# Reading a minibinder interface on a cell wall binding repeat protein

Our target is a cell wall binding repeat-containing protein from the Bacillus cereus group: MYIGGLQLRDKAYYFGYDVVMHTDWLFVPDDNYSFKTYYFGDDGVMKTGWQEIDGTKFYFGSDGVKHKDRWSLINGTWQHFDKYGTWSPPEKGAKWVVENNKRYYIKSNGAKHTGWLALGYTTFYFGSDGEMLTGLLQLEGKTYYFVENGEMHIGGLQLGDKTYYFNYDGVAKDI

Our starting design is a minibinder of 69 residues: QIPFRDFRSVTQEDIDYLIQEVIPIQPGKKRPNFSILFAKDGKNYILTVIIDRLGPGEYRITKRERELQ

Predicted structure:
């Protein structure tokens, strides 16, 4: 028998066999060759909701799982989290909008953003109608790839029977 | 709810990746750590990885494995 998760009133904990309370990060493998990620404070309480940990802001669901590599609707507002779960907040007065499976960045003046957008360490591209683009994209003779989450890809990537390498500017080597 | 069974195995590459993920997100901690749940030989384990910062770019990695019963 494990000693695993423990719910006491409105707080959740995790204990090992020796009844040692877990603190800090916990990674639990999932079905898709990834990890569900949890965080426990110094008091052993599982974190939920918005949290700032060591100067970085994250969001944890009510189940304690960190949101990463996804778009999340949180209190009526769309938010983007990178592959590590790092939040890149919209510019002041700007917001993400998801409508009919299209994603838009609405600037503080109410206009749709077009072209390149960099928020923190994440880069996006928007078409002339303001829709966020994904997949292979040719821009001014250069090849880029944007993953389904919208982030510009860097590094190696296999697409079908072709292998690409995208440099730190997001540009494919070998045409 | 964190599951107590049906963990998959993990590789050394998984561990190395998570070490690289943890270091930059805990820059203020002298001793960042994390734990991984996994299965081995029909049993479930927790691996605790402790990263001791010894100086600029110098780290000591300690791994402690425990069976969950």
């Amino acid at each position: 028998m494990y000693i695993g998760g423990l719910q006491l009133r409105d707080k959740a904990y995790y204990f090992g066999y020796d009844v040692v309370m877990h603190t800090d990060w916990l990674f639990v493998p999932d079905d898709n060759y990834s990890f569900k990620t949890y965080y426990f404070g110094d008091d052993g309480v599982m974190k939920t909701g918005w949290q700032e940990i060591d100067g970085t802001k994250f969001y944890f669901g009510s189940d304690g799982v960190k949101h990463k590599d996804r778009w999340s609707l949180i209190n009526g507002t769309w938010q983007h989290f990178d592959k590590y779960g790092t939040w890149s907040p919209p510019e002041k007065g700007a917001k993400w909008v998801v409508e009919n499976n299209k994603r838009y960045y609405i600037k503080s003046n109410g206009a749709k953003h077009t072209g390149w957008l960099a928020l923190g360490y994440t880069t996006f591209y928007f078409g002339s109608d303001g829709e966020m683009l994904t997949g292979l994209l040719q821009l001014e003779g250069k090849t880029y790839y944007f993953v389904e989450n919208g982030e510009m890809h860097i590094g190696g990537l296999q697409l079908g029977d072709k292998t690409y390498y995208f440099n730190y500017d997001g540009v494919a080597k070998d045409i | 709810q964190i599951p107590f069974r049906d963990f998959r195995s993990v590789t050394q590459e998984d561990i190395d990746y998570l070490i690289q993920e943890v270091i930059p997100i805990q820059p203020g901690k002298k001793r960042p750590n994390f734990s991984i749940l996994f299965a081995k030989d029909g049993k479930n384990y927790i691996l605790t990885v402790i990263i001791d910062r010894l100086g600029p770019g110098e780290y000591r990695i300690t791994k402690r494995e425990r069976e969950l019963q």

Let's begin with the site. One target strand presents a hydrophobic run of W25, L26, F27 and V28. The binder lays its first strand alongside, with S35 and L37 making backbone hydrogen bonds and F34 resting against target W25 and F27. The binder's helix covers target W25, F27, F35 and Y84, while its N-terminal loop stretches from target Y14, Y38 and F40 across to target P29 and Y33. Salt bridges join binder E21 to target K66 and binder K29 to target D24.

Every structure here is a prediction, and every outcome is inferred from those structures, with nothing measured. Each mutant is made from the best design so far, the incumbent, and compared with it. All changes are in the binder, and target residues are always identified as such.

## The helix and the binder's sheet

We start in the helix with D14->E, which is predicted to be helpful. The aspartate lies against target F35, and so does the glutamate. The charge stays the same, but the side chain gains a methylene group, which may let it meet the ring more comfortably while holding its carboxylate farther out. That is an inference, since the partner itself is unchanged. This mutant becomes the incumbent, and E14 is carried forward.

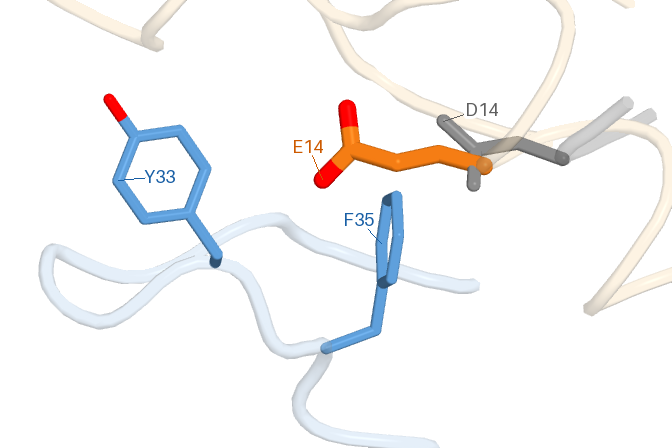
D14->E beside target Y33 and F35, with the old side chain in gray, the new one in orange and the target's residues in blue. Only one of the repeated predictions is pictured each time, with dashes for its possible hydrogen bonds; a bond that most other predictions lack is treated as absent in the text.

Next we take I46->W in the second strand together with Q69->I at the C-terminus. The pair is predicted to be harmful. I46 only grazes target H22 and L26, whereas tryptophan spreads across both and reaches target Y14, G16 and Y17. Position 69 gives up target Y17, which binder R66 now touches.

Over in the helix, though, E21 loses a salt bridge to target K68, and P24 leaves target Y84. A bulky ring on one side may shift the binder away from the other, but we can't separate the two changes. We keep neither.

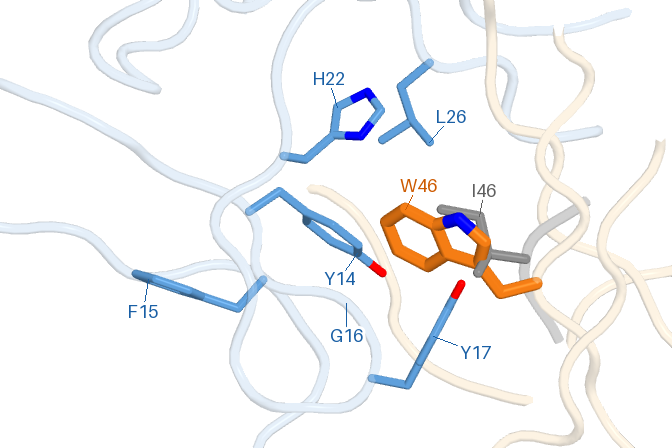
I46->W among target Y14, G16, Y17, H22 and L26.

Now consider F34->M, in the strand that pairs with the target. The prediction is that it is harmful. Phenylalanine touches both target W25 and F27, and methionine retains only the latter. Binder I25 also comes away from target W25, while F4 and P24 lose target G4 and Y84, respectively. New contacts from N33 to target D24 and from R66 to target Y17 apparently don't compensate. A flexible chain probably fills this aromatic corner less well than a flat ring, and F34 stays.

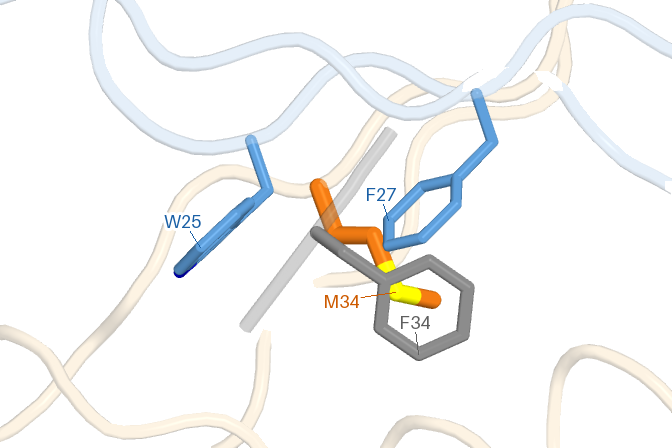
F34->M next to target W25 and F27.

## The loops on either side of the helix

In the N-terminal loop, R8->W is predicted to be harmful. Arginine lies along target P29 and Y33 and hydrogen bonds to the backbone of target D30 and S34. Tryptophan touches target P29 and D30 but makes neither bond.

The neighbors rearrange as well. Binder E14 and Y17 take up target Y33, but E14 leaves target F35, F7 leaves target V28, and E21 loses its salt bridge to target K66. This stretch of target backbone seems to suit a long side chain tipped with hydrogen bond donors. The incumbent keeps R8.

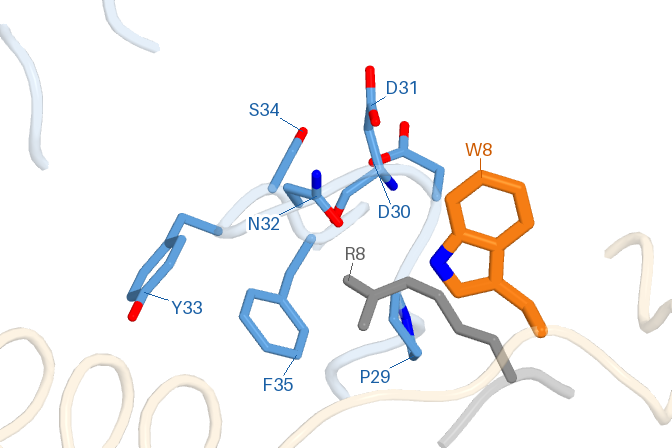
R8->W with the target segment from P29 to F35.

Beyond the helix, we combine G28->K in the loop with N33->T in the first strand, and this mutant is predicted to be helpful. Glycine has no lasting partner, while lysine rests against target D54 and forms a backbone hydrogen bond with it. Neighboring K29 gains a backbone hydrogen bond to target D54 too. Meanwhile, position 33 gives up its hydrogen bond to target D24, and the threonine merely brushes target D24 and W25.

A lysine suits an acidic neighborhood, and threonine generally suits a strand, so either change could contribute. Both go into the new incumbent.

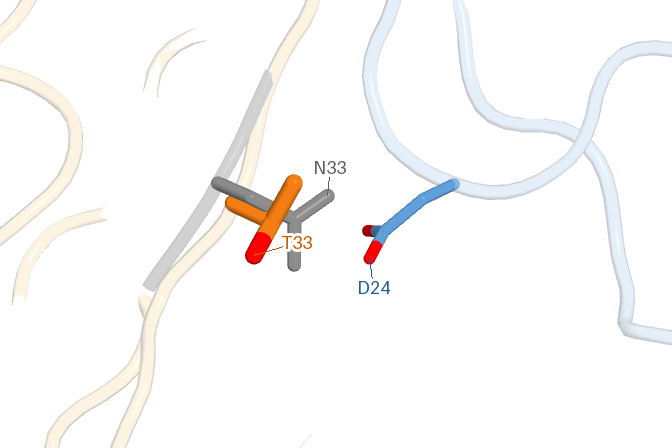
N33->T near target D24.

## The chain ends and the paired strand

What about methionine near both ends, I2->M with Q69->M? The combination is predicted to be harmless, with no real gain. Like isoleucine, M2 sits among target Y14, Y38 and F40, though it trades target L26 for target M46. M69 touches target Y17 just as glutamine does, and K28 stops resting against target D54. One hydrophobic side chain appears to stand in for another at position 2. A tie leaves the incumbent in place.

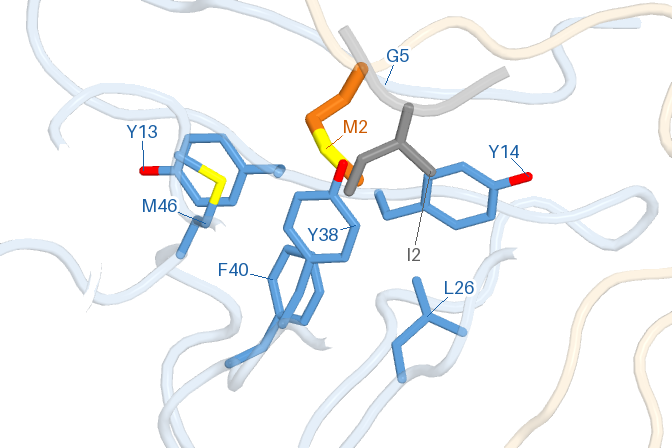
I2->M with target Y14, L26, Y38, F40 and M46.

At the very start of the chain, Q1->V comes out as harmless in the prediction. Glutamine only skims target Y2 and Q7, and valine finds no regular partner. There seems to be little here to lose, and we stay with Q1.

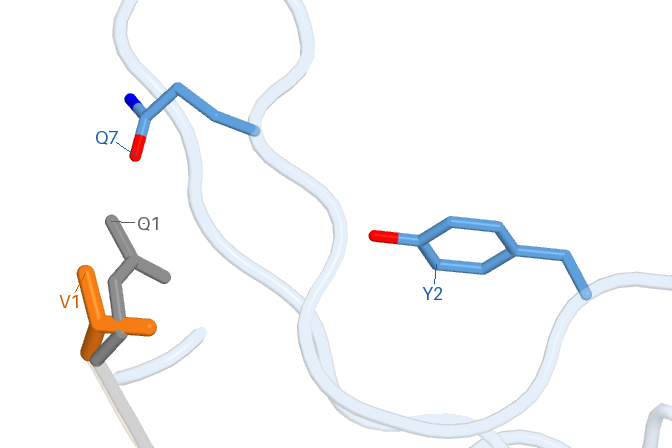
Q1->V near target Y2 and Q7.

Back on the paired strand, S35->R is predicted to be harmless, ranking level with the incumbent. The hydrogen bonds to target W25 and F27 survive, which makes sense for bonds that run from backbone to backbone. Arginine also reaches target H22 and hydrogen bonds to the backbone of target T23. However, binder I2 loses target L26, Y38 and F40. Gains and losses may cancel, and S35 remains.

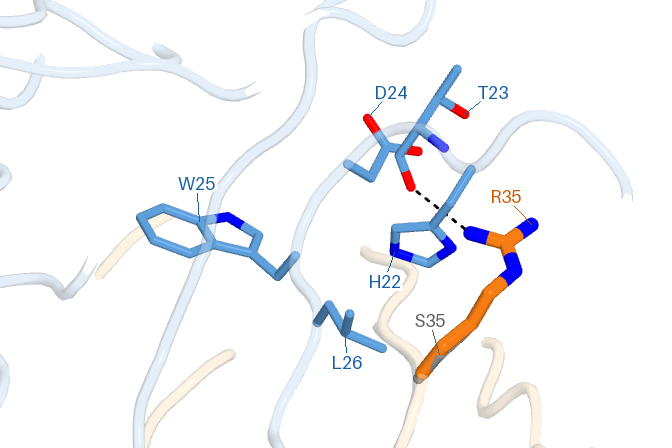
S35->R alongside target H22, T23, D24, W25 and L26.

## Around target Y84 and D54

Near the end of the helix we make P24->R, a change predicted to be helpful. Both residues lean against target Y84, so the visible differences lie nearby. Binder Q26 gains a hydrogen bond to target W25 and a contact with target D54, while E21 loses its salt bridge to target K68.

Proline has no amide hydrogen and restricts the backbone. Replacing it plausibly lets the helix end and the following loop settle against the target, although arginine's own chemistry may also matter. R24 joins E14, K28 and T33 in the incumbent.

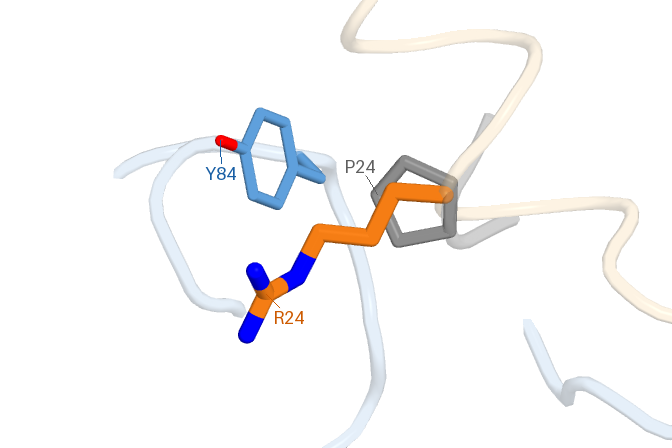
P24->R beside target Y84.

We return to the loop for K28->N. Its predicted effect is harmless. Asparagine keeps the backbone hydrogen bond with target D54 but doesn't nestle against that residue as lysine does. This suggests that the positive charge at position 28 is dispensable, and that the backbone interaction may count for more. We continue with K28.

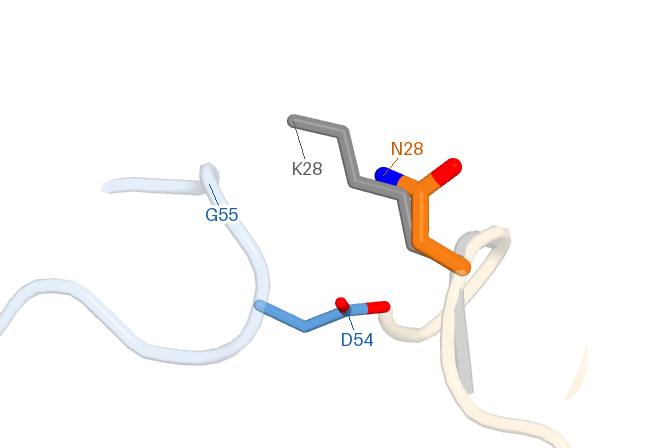
K28->N with target D54 and G55.

Now we pair E21->P in the helix with F34->D in the strand. This mutant is predicted to be severely harmful. In the incumbent, E21 forms a salt bridge with target K66 and touches target Y84, while F34 covers target W25 and F27. The mutant can't be placed reliably on the target, so we have no new contacts to read.

Chemistry offers two suspects. Proline removes the charge and may distort the helix, and aspartate puts a charge against aromatic rings. We can't divide the blame, and both changes are dropped.

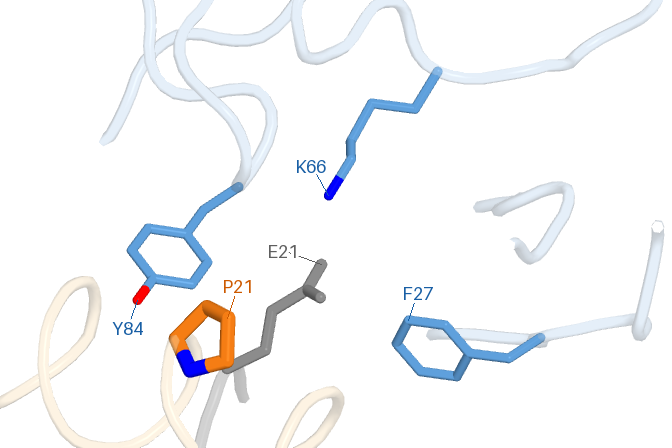
E21->P with target F27, K66 and Y84.

## The termini and the helix face

At the C-terminus, Q69->V is predicted to be harmless. In this incumbent the glutamine makes only glancing contact with target M1 and I3, and valine holds on to nothing consistently. As at position 1, the terminal side chain seems to contribute little. The incumbent stands.

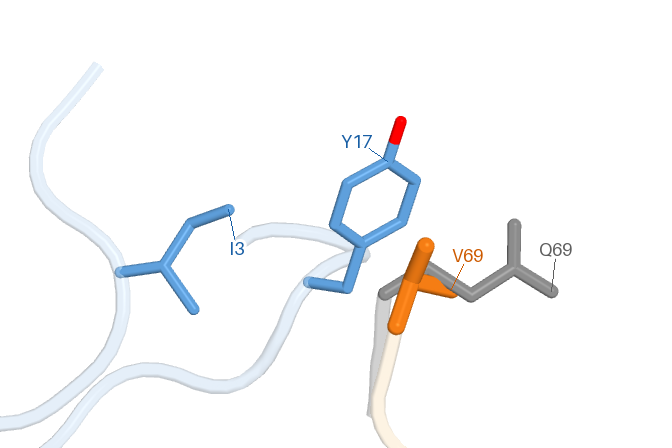
Q69->V with target I3 and Y17.

For I2->T, the predicted outcome is again harmless. Isoleucine sits among target Y14, L26, Y38 and F40, but the smaller, more polar threonine has no stable contact. Binder P3 also loses its backbone hydrogen bond to target Y14 and its contact with target V28, and F4 leaves target G4. The contacts don't explain why so much loss costs so little; perhaps the tip of this loop is only loosely attached anyway. I2 is retained.

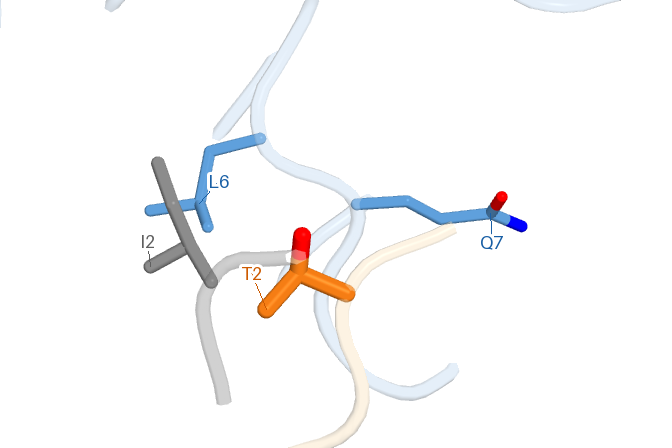
I2->T near target L6 and Q7, with the old binder laid onto the new pose.

Within the helix, E13->S and L18->I together are predicted to be harmless. Neither residue at position 13 engages the target in a lasting way. At position 18, isoleucine covers target F27 and F35 just as leucine does, while farther off K28 eases away from target D54. A hydrophobic side chain of the same size appears to do the same job, and neither change is adopted.

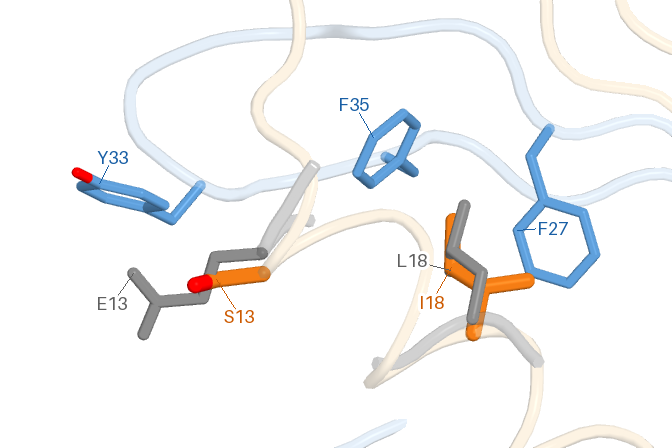
L18->I and E13->S with target F27, Y33 and F35.

We then combine I2->Y with K28->N, and the prediction makes this a harmless pair. Tyrosine doesn't take up the isoleucine's patch or any other steady position on the target. P3 again loses target Y14 and V28, and F4 loses target I3. N28 keeps the backbone hydrogen bond with target D54 and this time lies against it too. The result fits what we saw at each position separately, and the incumbent is unchanged.

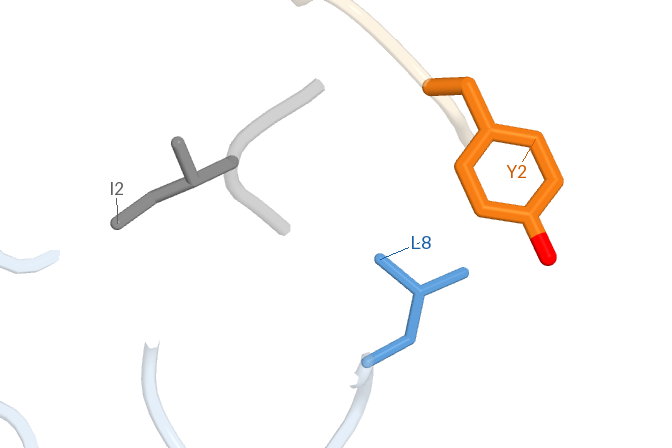
I2->Y near target L8, with the old binder laid onto the new pose.

## Target W25 and F27

On the paired strand, F34->Y is predicted to be harmful. Tyrosine adds only a hydroxyl, yet like methionine it keeps target F27 and loses target W25. Binder Q26 loses its contact with target D54, and K28 and P3 lose their backbone hydrogen bonds to target D54 and Y14, respectively. New contacts appear between I36 and target F27 and between L68 and target Y2, without making up the difference. The hydroxyl may be hard to accommodate here, so being aromatic seems not to be enough. We keep F34.

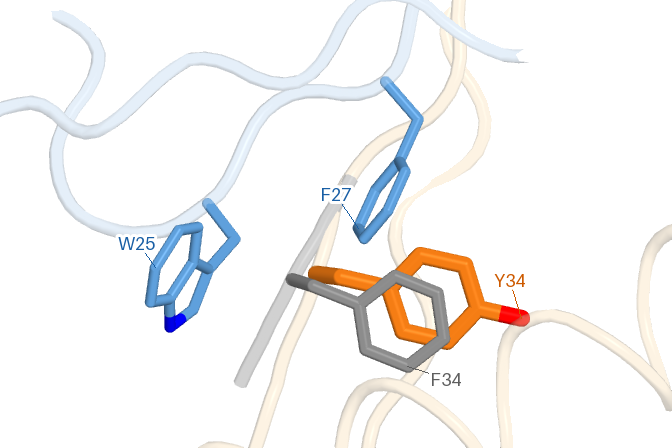
F34->Y next to target W25 and F27.

## The interface as a whole

The best design overall carries D14->E, P24->R, G28->K and N33->T. It ranks far above the start, and its interface is predicted with confidence.

Here is its sequence: QIPFRDFRSVTQEEIDYLIQEVIRIQPKKKRPTFSILFAKDGKNYILTVIIDRLGPGEYRITKRERELQ

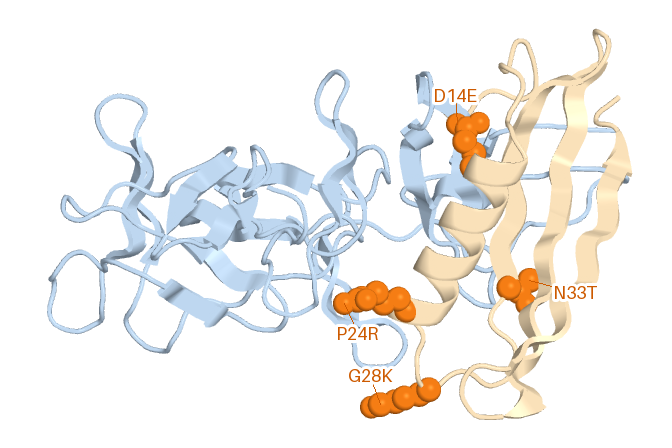
The whole final complex, with the target in pale blue, the binder in pale orange and the side chains that differ from the start as orange spheres.

So what does this target want? The predictions favor a binder strand paired through positions 35 and 37, with phenylalanine at 34 spanning target W25 and F27. Beside it they favor a helix with glutamate over aspartate at 14, leucine or isoleucine at 18, and arginine over proline at 24. Hydrophobic V22, I25 and L37 complete the modelled core, though we haven't varied them.

Around that core, the favored design uses R8 to hydrogen bond to target backbone, E21 and K29 to form salt bridges, and backbone hydrogen bonds at 28 and 29 to hold target D54. Lysine or asparagine serves at 28, alongside threonine at 33. Positions 1, 2 and 69 appear tolerant.

The predictions argue against methionine or tyrosine at 34, tryptophan at 8, and tryptophan at 46 combined with isoleucine at 69. Most strongly, they argue against combining a proline at 21 in the helix with an aspartate at 34 in the aromatic center.